The target is a protein from Pseudomonadota annotated as GTP-binding, and the sequence used here may represent a single domain of it.

Target sequence: MNVDHHDLHHEFPEYAEAIHGLKISSKHFARLFDEYHALTSKVEALEDNGSPVADTELEGMKKQRLKLKDELYAMLKAGKA

The binder is a nanobody, numbered sequentially along its chain rather than by an antibody scheme.

Starting sequence: DVQLVESGGGLVQAGGSLRVSCAASGRTFLLRAMGWFRQAPGKEREFVAAIRLILGDTYYADSVKGRFTISRDSAKNTVYLQMNSLKPEDTAVYYCAADTSVNSDPLDYESNYDYWGQGTQVTVSS

A model of the two together, with the target as the first chain:
């Protein structure tokens, strides 16, 4: 399976058209989307490999990911009304 | 609540090199970008360099491209500015700035930065 549990498309399947549209029309959304994906990939790689980083560093990355997810959701919700 | 502390400023001869550091503390998971601005006596504060902390992409003022390099220590909440081929016109107080805002474009506009350090003096003698 190529899709991880925290992929934005997987998280918000009802917003599939909005995600596509905003990625094209909003440079800001596209950047946040890329940041979310990059951070998700890094967190999942660290969890899968028995991470050598400190637990506090990993928890910081997870908090950042959650903040990005909330910001992306707010933009999607505003677009769908 | 984020605090920024600059260090590493000093006196250097023209053509020399200097590295300044900015250490962030507090609620650092809020940080999205960090950057450097500088202010020479009698001039407006101007953008020098910035880095987006998640993707790592960097931005430079035209006046410093090729001479200055911004970087970060991924294990620390610290950003560095390596300044090479220094000129007397690089003399200024260098300020670290940090952005937590969703609206962090463009990175060269100082009003986009929420937190500021106290500054560190860099003096380049001819």
């Amino acid at each position: 399976m190529n899709v991880d549990h925290h992929d934005l498309h997987h998280e918000f399947p009802e917003y599939a058209e909005a995600i596509h549209g905003l990625k094209i029309s909003s440079k800001h959304f596209a950047r946040l989307f890329d940041e979310y994906h990059a951070l998700t990939s890094k967190v999942e790689a660290l969890e899968d490999n028995g991470s050598p980083v400190a637990d506090t560093e990993l928890e910081g990355m997870k908090k950042q990911r959650l903040k990005l997810k909330d910001e992306l959701y707010a933009m999607l919700k505003a677009g769908k009304a | 609540d984020v605090q920024l502390v600059e260090s590493g400023g000093g006196l250097v001869q023209a053509g020399g090199s200097l590295r300044v550091s900015c250490a962030a503390s507090g609620r650092t998971f809020l940080l999205r970008a960090m950057g450097w601005f500088r202010q020479a006596p009698g001039k407006e504060r101007e953008f020098v360099a910035a880095i987006r902390l998640i993707l790592g992409d960097t931005y430079y003022a035209d006046s410093v491209k090729g001479r200055f390099t911004i970087s970060r220590d991924s294990a620390k909440n610290t950003v560095y500015l390596q300044m090479n081929s220094l000129k007397p016109e690089d003399t200024a107080v260098y300020y670290c700035a940090a952005d937590t805002s969703v609206n962090s474009d463009p990175l060269d506009y100082e009003s986009n930065y929420d937190y500021w350090g106290q500054g560190t003096q860099v003096t380049v003698s001819s």

The site spans two helical stretches of the target, Lys27 to Leu39 and Gly60 to Glu71, where charged residues surround the nonpolar Leu32, Leu39 and Leu68. All structures and effects described here are computational predictions, with no laboratory measurement behind them. Each design is built on and compared with the baseline, the best design so far, which is initially the starting sequence. Replacements are always in the binder.

The first design carries Ile54Val in CDR2, which would seem to leave predicted affinity lower. Ile54 bridges both helical stretches, resting against target Glu35, Leu39, Gln64 and Leu68. Valine is one carbon shorter and may fill this space less completely, although the variant cannot be placed reliably enough to confirm that.

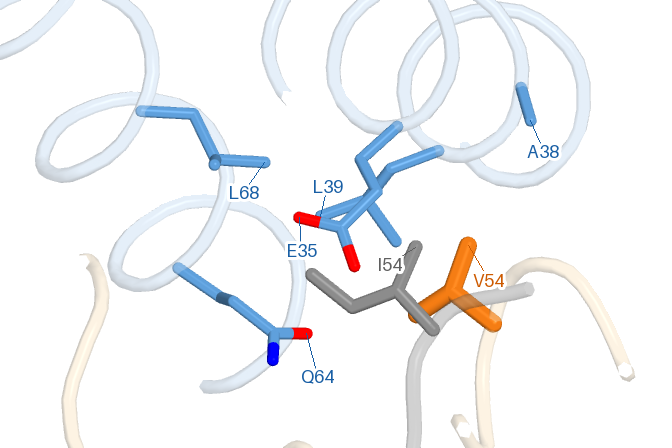
Ile54Val beside target Glu35, Leu39, Gln64 and Leu68, with the old side chain gray, the new one orange and target residues blue. Throughout, dashed lines are the polar contacts of just the one model drawn; the text follows the consensus of the predictions, so the two can differ.

Combining Arg32Asp in CDR1 with Ile54Val gives a variant predicted to associate far less readily than the baseline. Arg32 lies near target Lys67, touches Leu68 and forms a salt bridge with Glu71. No dependable complex emerges, but the loss exceeds that of Ile54Val alone, suggesting that an acid is poorly suited to a position facing glutamate.

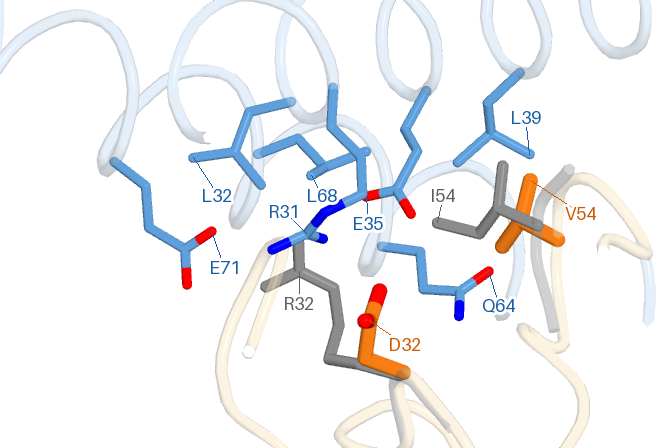
Arg32Asp and Ile54Val overlaid on the baseline pose, with target Glu35, Leu68 and Glu71.

After Phe29Tyr in CDR1 and Leu55Phe in CDR2, modelled binding deteriorates sharply. In the baseline, Phe29 lies against target Lys63, and Leu55 against Asp34 and Glu35. The added hydroxyl or the bulkier ring could disturb this packing, but the pose is uncertain and the two effects cannot be separated.

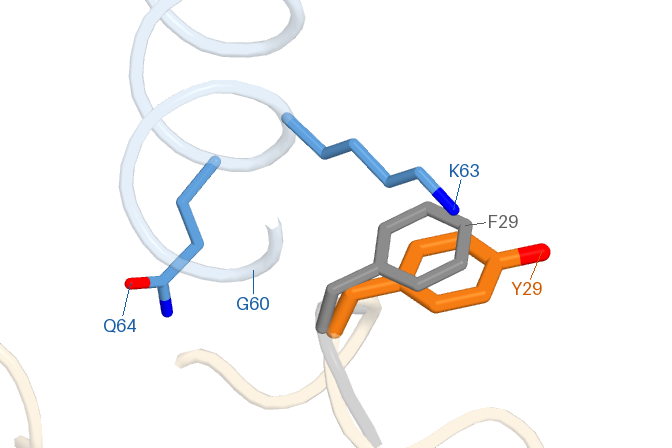
Phe29Tyr overlaid on the baseline pose, with target Gly60, Lys63 and Gln64.

The computed effect of Phe29Asp alone is strongly detrimental, and the binder's position becomes uncertain. Aspartate could in principle pair with target Lys63, but it lacks the broad nonpolar face that phenylalanine offers to the lysine's hydrocarbon chain. That surface appears to matter more here than an opposite charge.

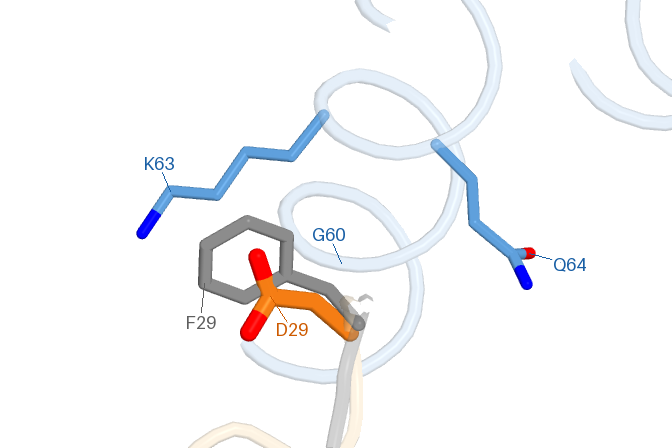
Phe29Asp overlaid on the baseline pose, with target Gly60, Lys63 and Gln64.

It would seem that Ile54Asn leaves predicted affinity much lower, with no well-defined complex. Asparagine is close to isoleucine in size but brings a polar amide next to target Leu39 and Leu68. The penalty is larger than with valine, consistent with a need for nonpolar character.

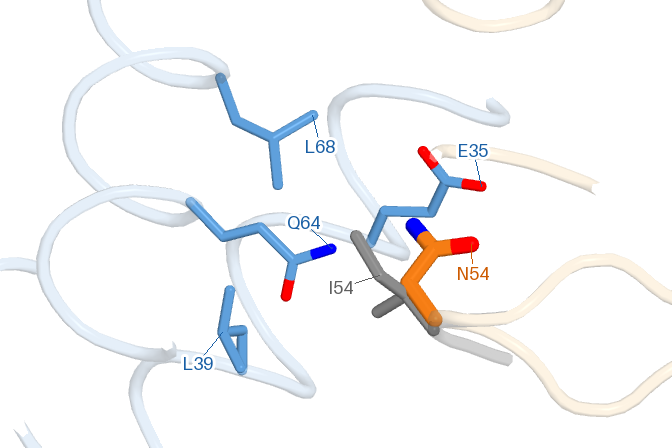
Ile54Asn overlaid on the baseline pose, with target Glu35, Leu39, Gln64 and Leu68.

The Arg52Asp variant, altered in CDR2, is expected to associate far less readily. Arg52 lies against target Arg31 despite their shared positive charge, so an acid might appear a natural substitute. Aspartate, however, is short and may forfeit the packing while approaching target Glu35. Its actual contacts are unresolved.

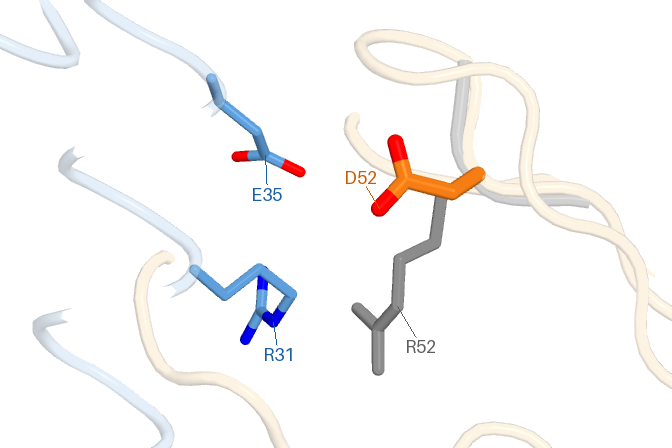
Arg52Asp overlaid on the baseline pose, with target Arg31 and Glu35.

With Ile54Gly and the CDR3 replacement Asp105Lys together, predicted binding deteriorates greatly. Glycine removes the side chain that spans the two helical stretches, while lysine puts a positive charge where Asp105 forms a salt bridge with target Arg31. Either could explain the loss, and the model offers no reliable arrangement to distinguish them.

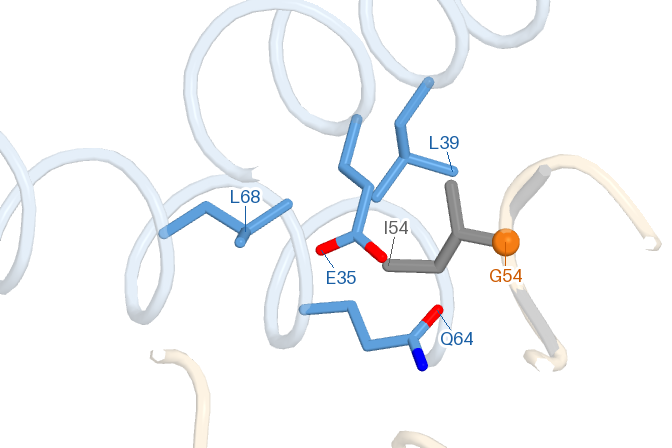
Ile54Gly overlaid on the baseline pose, with target Glu35, Leu39, Gln64 and Leu68.

The joint effect of Ile54His and Leu55His is computed to be highly unfavorable. Two aliphatic side chains, which together cover target Asp34, Glu35, Leu39, Gln64 and Leu68, become flat, polar rings. These probably fit the surface less well, though neither can be blamed individually and their placement is unknown.

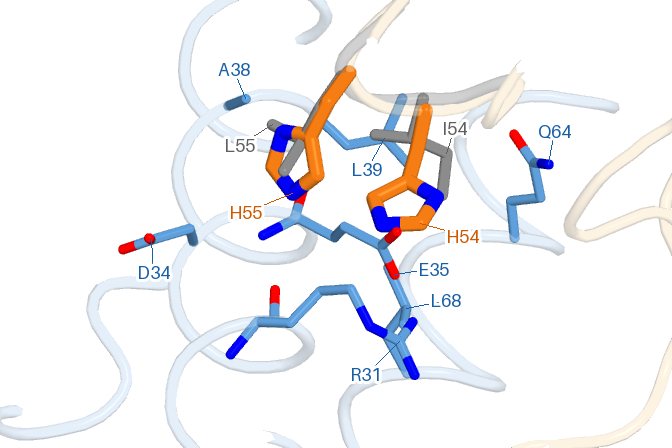
Ile54His and Leu55His overlaid on the baseline pose, with target Asp34, Glu35, Leu39 and Leu68.

Leu55Trp would seem to leave modelled affinity far lower. Tryptophan preserves hydrophobicity but is much larger than the leucine that sits on target Asp34 and Glu35. No trustworthy pose results, so crowding against the helix is only a possible explanation.

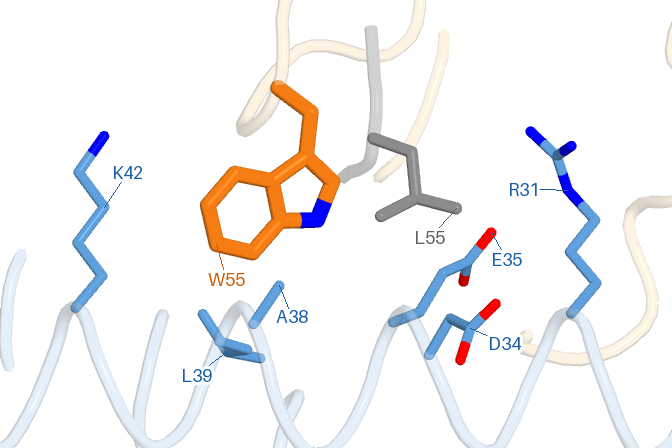
Leu55Trp with target Asp34, Glu35, Ala38 and Lys42.

The Leu55Ile variant is predicted to associate less readily, though the loss is smaller than with tryptophan. Isoleucine matches leucine in volume but branches closer to the backbone. Its contacts are uncertain, yet the result suggests that shape, as well as size, matters against target Asp34 and Glu35.

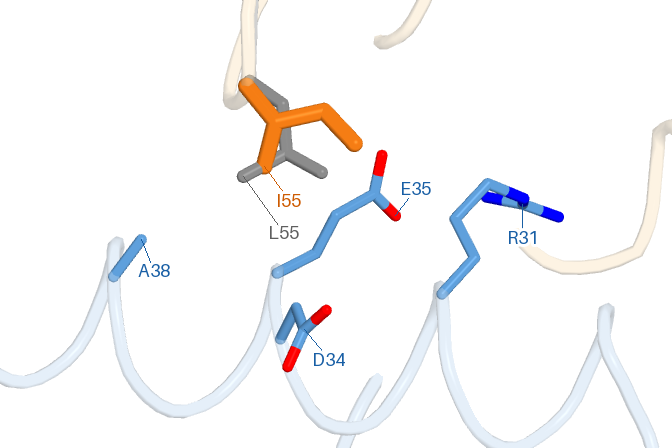
Leu55Ile with target Arg31, Asp34, Glu35 and Ala38.

After Arg52His, computed binding deteriorates, less severely than with aspartate. A mostly neutral histidine should ease repulsion from target Arg31, but its small ring may not reproduce the packing of arginine. The complex is poorly defined, and removing the like charge is evidently insufficient by itself.

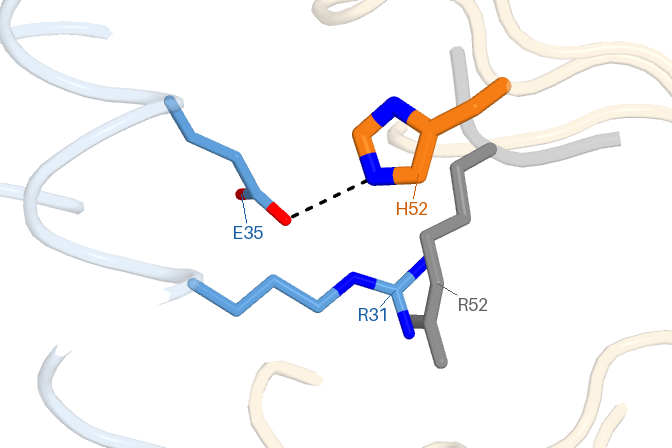
Arg52His with target Arg31 and Glu35.

The predicted effect of Arg32Lys is strongly detrimental, leaving no credible pose. Lysine retains the charge that pairs with target Glu71, so charge alone does not account for the role of Arg32. The flat guanidinium group, with its several hydrogen-bond donors, and the packing against Leu68 may both contribute.

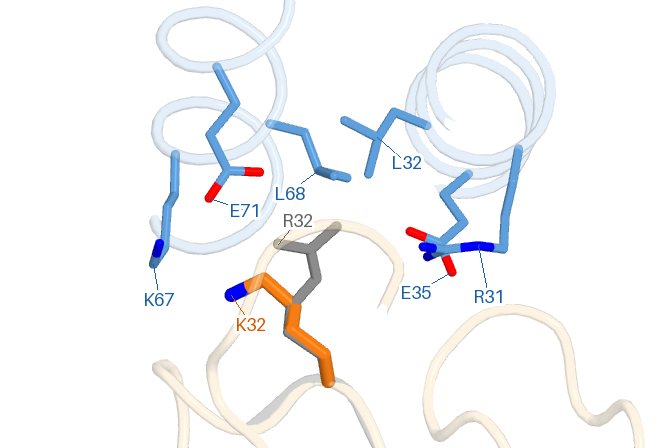
Arg32Lys overlaid on the baseline pose, with target Lys67, Leu68 and Glu71.

It would seem that Ile54Arg leaves expected affinity much lower. Although target Glu35 is a potential charge partner, arginine is long and costly to bury beside Leu39 and Leu68. The binder cannot be positioned with confidence, but the outcome again points to a compact, nonpolar residue here.

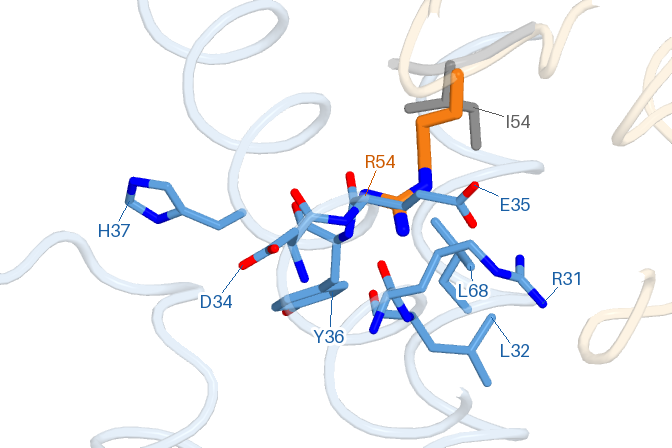
Ile54Arg overlaid on the baseline pose, with target Leu32, Glu35 and Leu68.

Pairing Leu30Asn in CDR1 with Arg52Tyr gives a variant predicted to associate more readily. Tyr52 keeps the packing against target Arg31 without the like charge, and a large aromatic ring is a suitable partner for a guanidinium group. Asn30 only grazes target Gln64 and Lys67, whereas Leu30 rests on Lys67.

The surrounding contacts also rearrange. Target Arg31 gains a salt bridge from binder Asp57 and a hydrogen bond from Tyr59, and binder Phe29 now reaches target Gly60. The salt bridges from binder Arg32 to Glu71 and from Asp105 to Arg31 are lost, as is the packing of Val102 on target His28. Tyr52 is a plausible source of the gain, but neither replacement is tested alone. Both are carried forward as the new baseline.

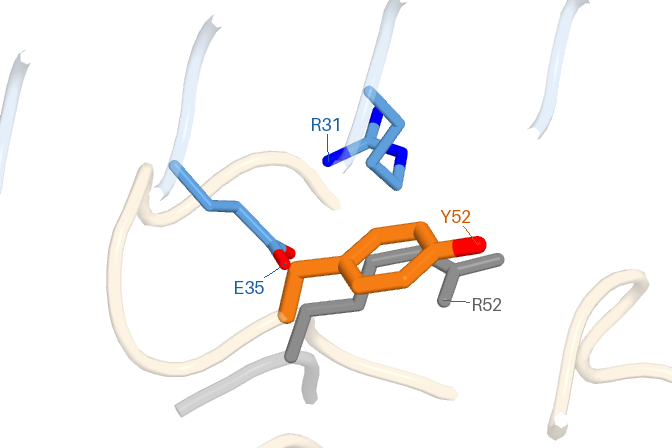
Arg52Tyr with target Arg31 and Glu35.

With Leu55Glu and the CDR3 replacement Ser104Asn added, modelled binding deteriorates markedly. Ser104 has only marginal contact with target His28, whereas Glu55 would bring a negative charge against Asp34 and Glu35. Repulsion there is the likelier cause, but the replacements are not separated and the pose is unreliable.

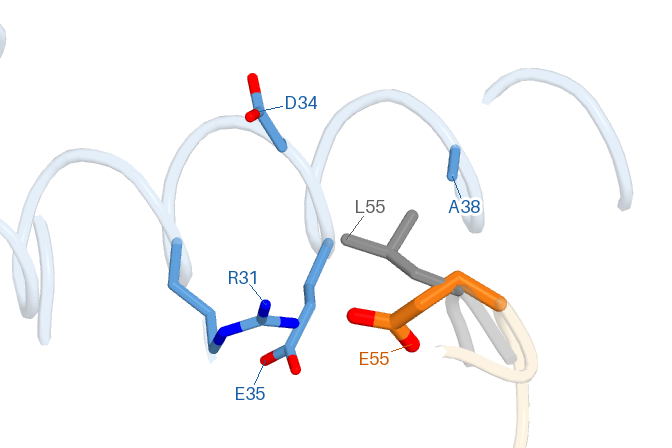
Leu55Glu overlaid on the baseline pose, with target Arg31, Asp34, Glu35 and Ala38.

The computed effect of Asn103Leu in CDR3 is favorable. Asn103 merely brushes target His28 and Glu71, while Leu103 makes a backbone hydrogen bond to His28. A leucine side chain cannot form such a bond, so it may act indirectly by settling the loop against the helix. The contacts do not show how. This design becomes the baseline.

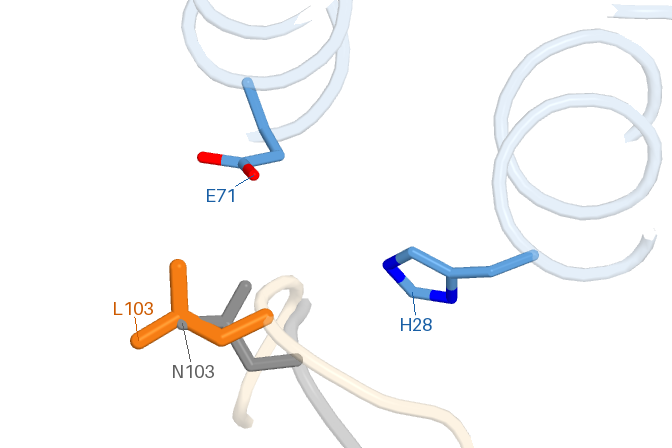
Asn103Leu with target His28 and Glu71.

Together, Asn30Gln and Arg32Ser would seem to leave predicted affinity far lower. Gln30, like Asn30, scarcely meets target Gln64 and Lys67. In the current baseline, Arg32 lies near target Arg31 and forms a salt bridge with Glu35, whereas Ser32 only skims Gln64. Binder Tyr59 also loses its hydrogen bond to Arg31, and new packing of Val102 on target Leu68 does not compensate. Loss of the arginine is the probable cause, in line with Arg32Lys, although this pair does not isolate it.

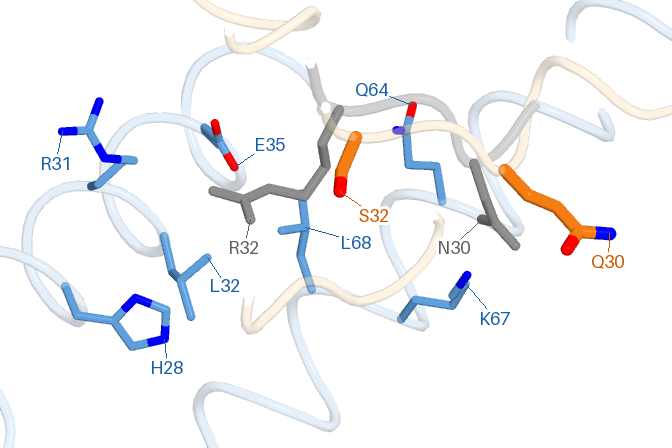
Arg32Ser and Asn30Gln with target Arg31, Glu35, Gln64 and Lys67.

The Asp105Ser variant is expected to associate far less readily. In this baseline, Asp105 packs against target His28 and hydrogen-bonds to it, while the shorter, uncharged serine hardly reaches it. Binder Arg32 also moves away from target Arg31, but any relief of repulsion appears too small to offset the lost contact.

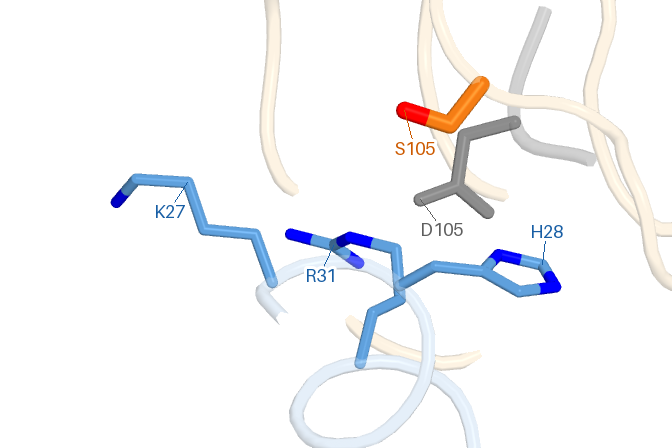
Asp105Ser with target Lys27, His28 and Arg31.

The best design overall carries Leu30Asn, Arg52Tyr and Asn103Leu. Its predicted binding is far better than that of the starting nanobody, and its modelled interface is moderately confident.

Final sequence: DVQLVESGGGLVQAGGSLRVSCAASGRTFNLRAMGWFRQAPGKEREFVAAIYLILGDTYYADSVKGRFTISRDSAKNTVYLQMNSLKPEDTAVYYCAADTSVLSDPLDYESNYDYWGQGTQVTVSS

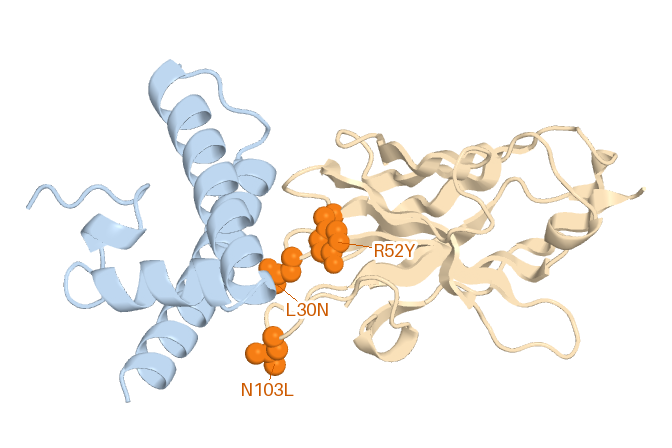
The whole final complex, with the target pale blue, the binder pale orange and side chains that differ from the start as orange spheres.

The predictions favor a binder that surrounds target Arg31 with complementary groups: an aromatic ring at position 52, a carboxylate at 57 and a hydrogen-bonding tyrosine at 59. Support for Tyr52 comes only in combination with Asn30, and positions 57 and 59 are not varied. At target His28, they favor Asp105 together with backbone hydrogen bonds involving Val102 and Leu103. Further backbone bonds link binder Leu31 to target Gln64 and binder Thr100 to target Lys67.

They also favor arginine at position 32, paired with a target glutamate, and closely fitted nonpolar side chains elsewhere: Phe29 on target Gly60 and Lys63, Ile54 on Glu35 and Gln64, and Leu55 on Asp34 and Glu35. Even conservative replacements at 32, 54 and 55 lower predicted affinity. The changes to avoid are polar or smaller residues at 54, added bulk or altered branching at 55, serine at 105, and charges that displace packing at 29, 52 or 54, even when an opposite charge lies nearby on the target.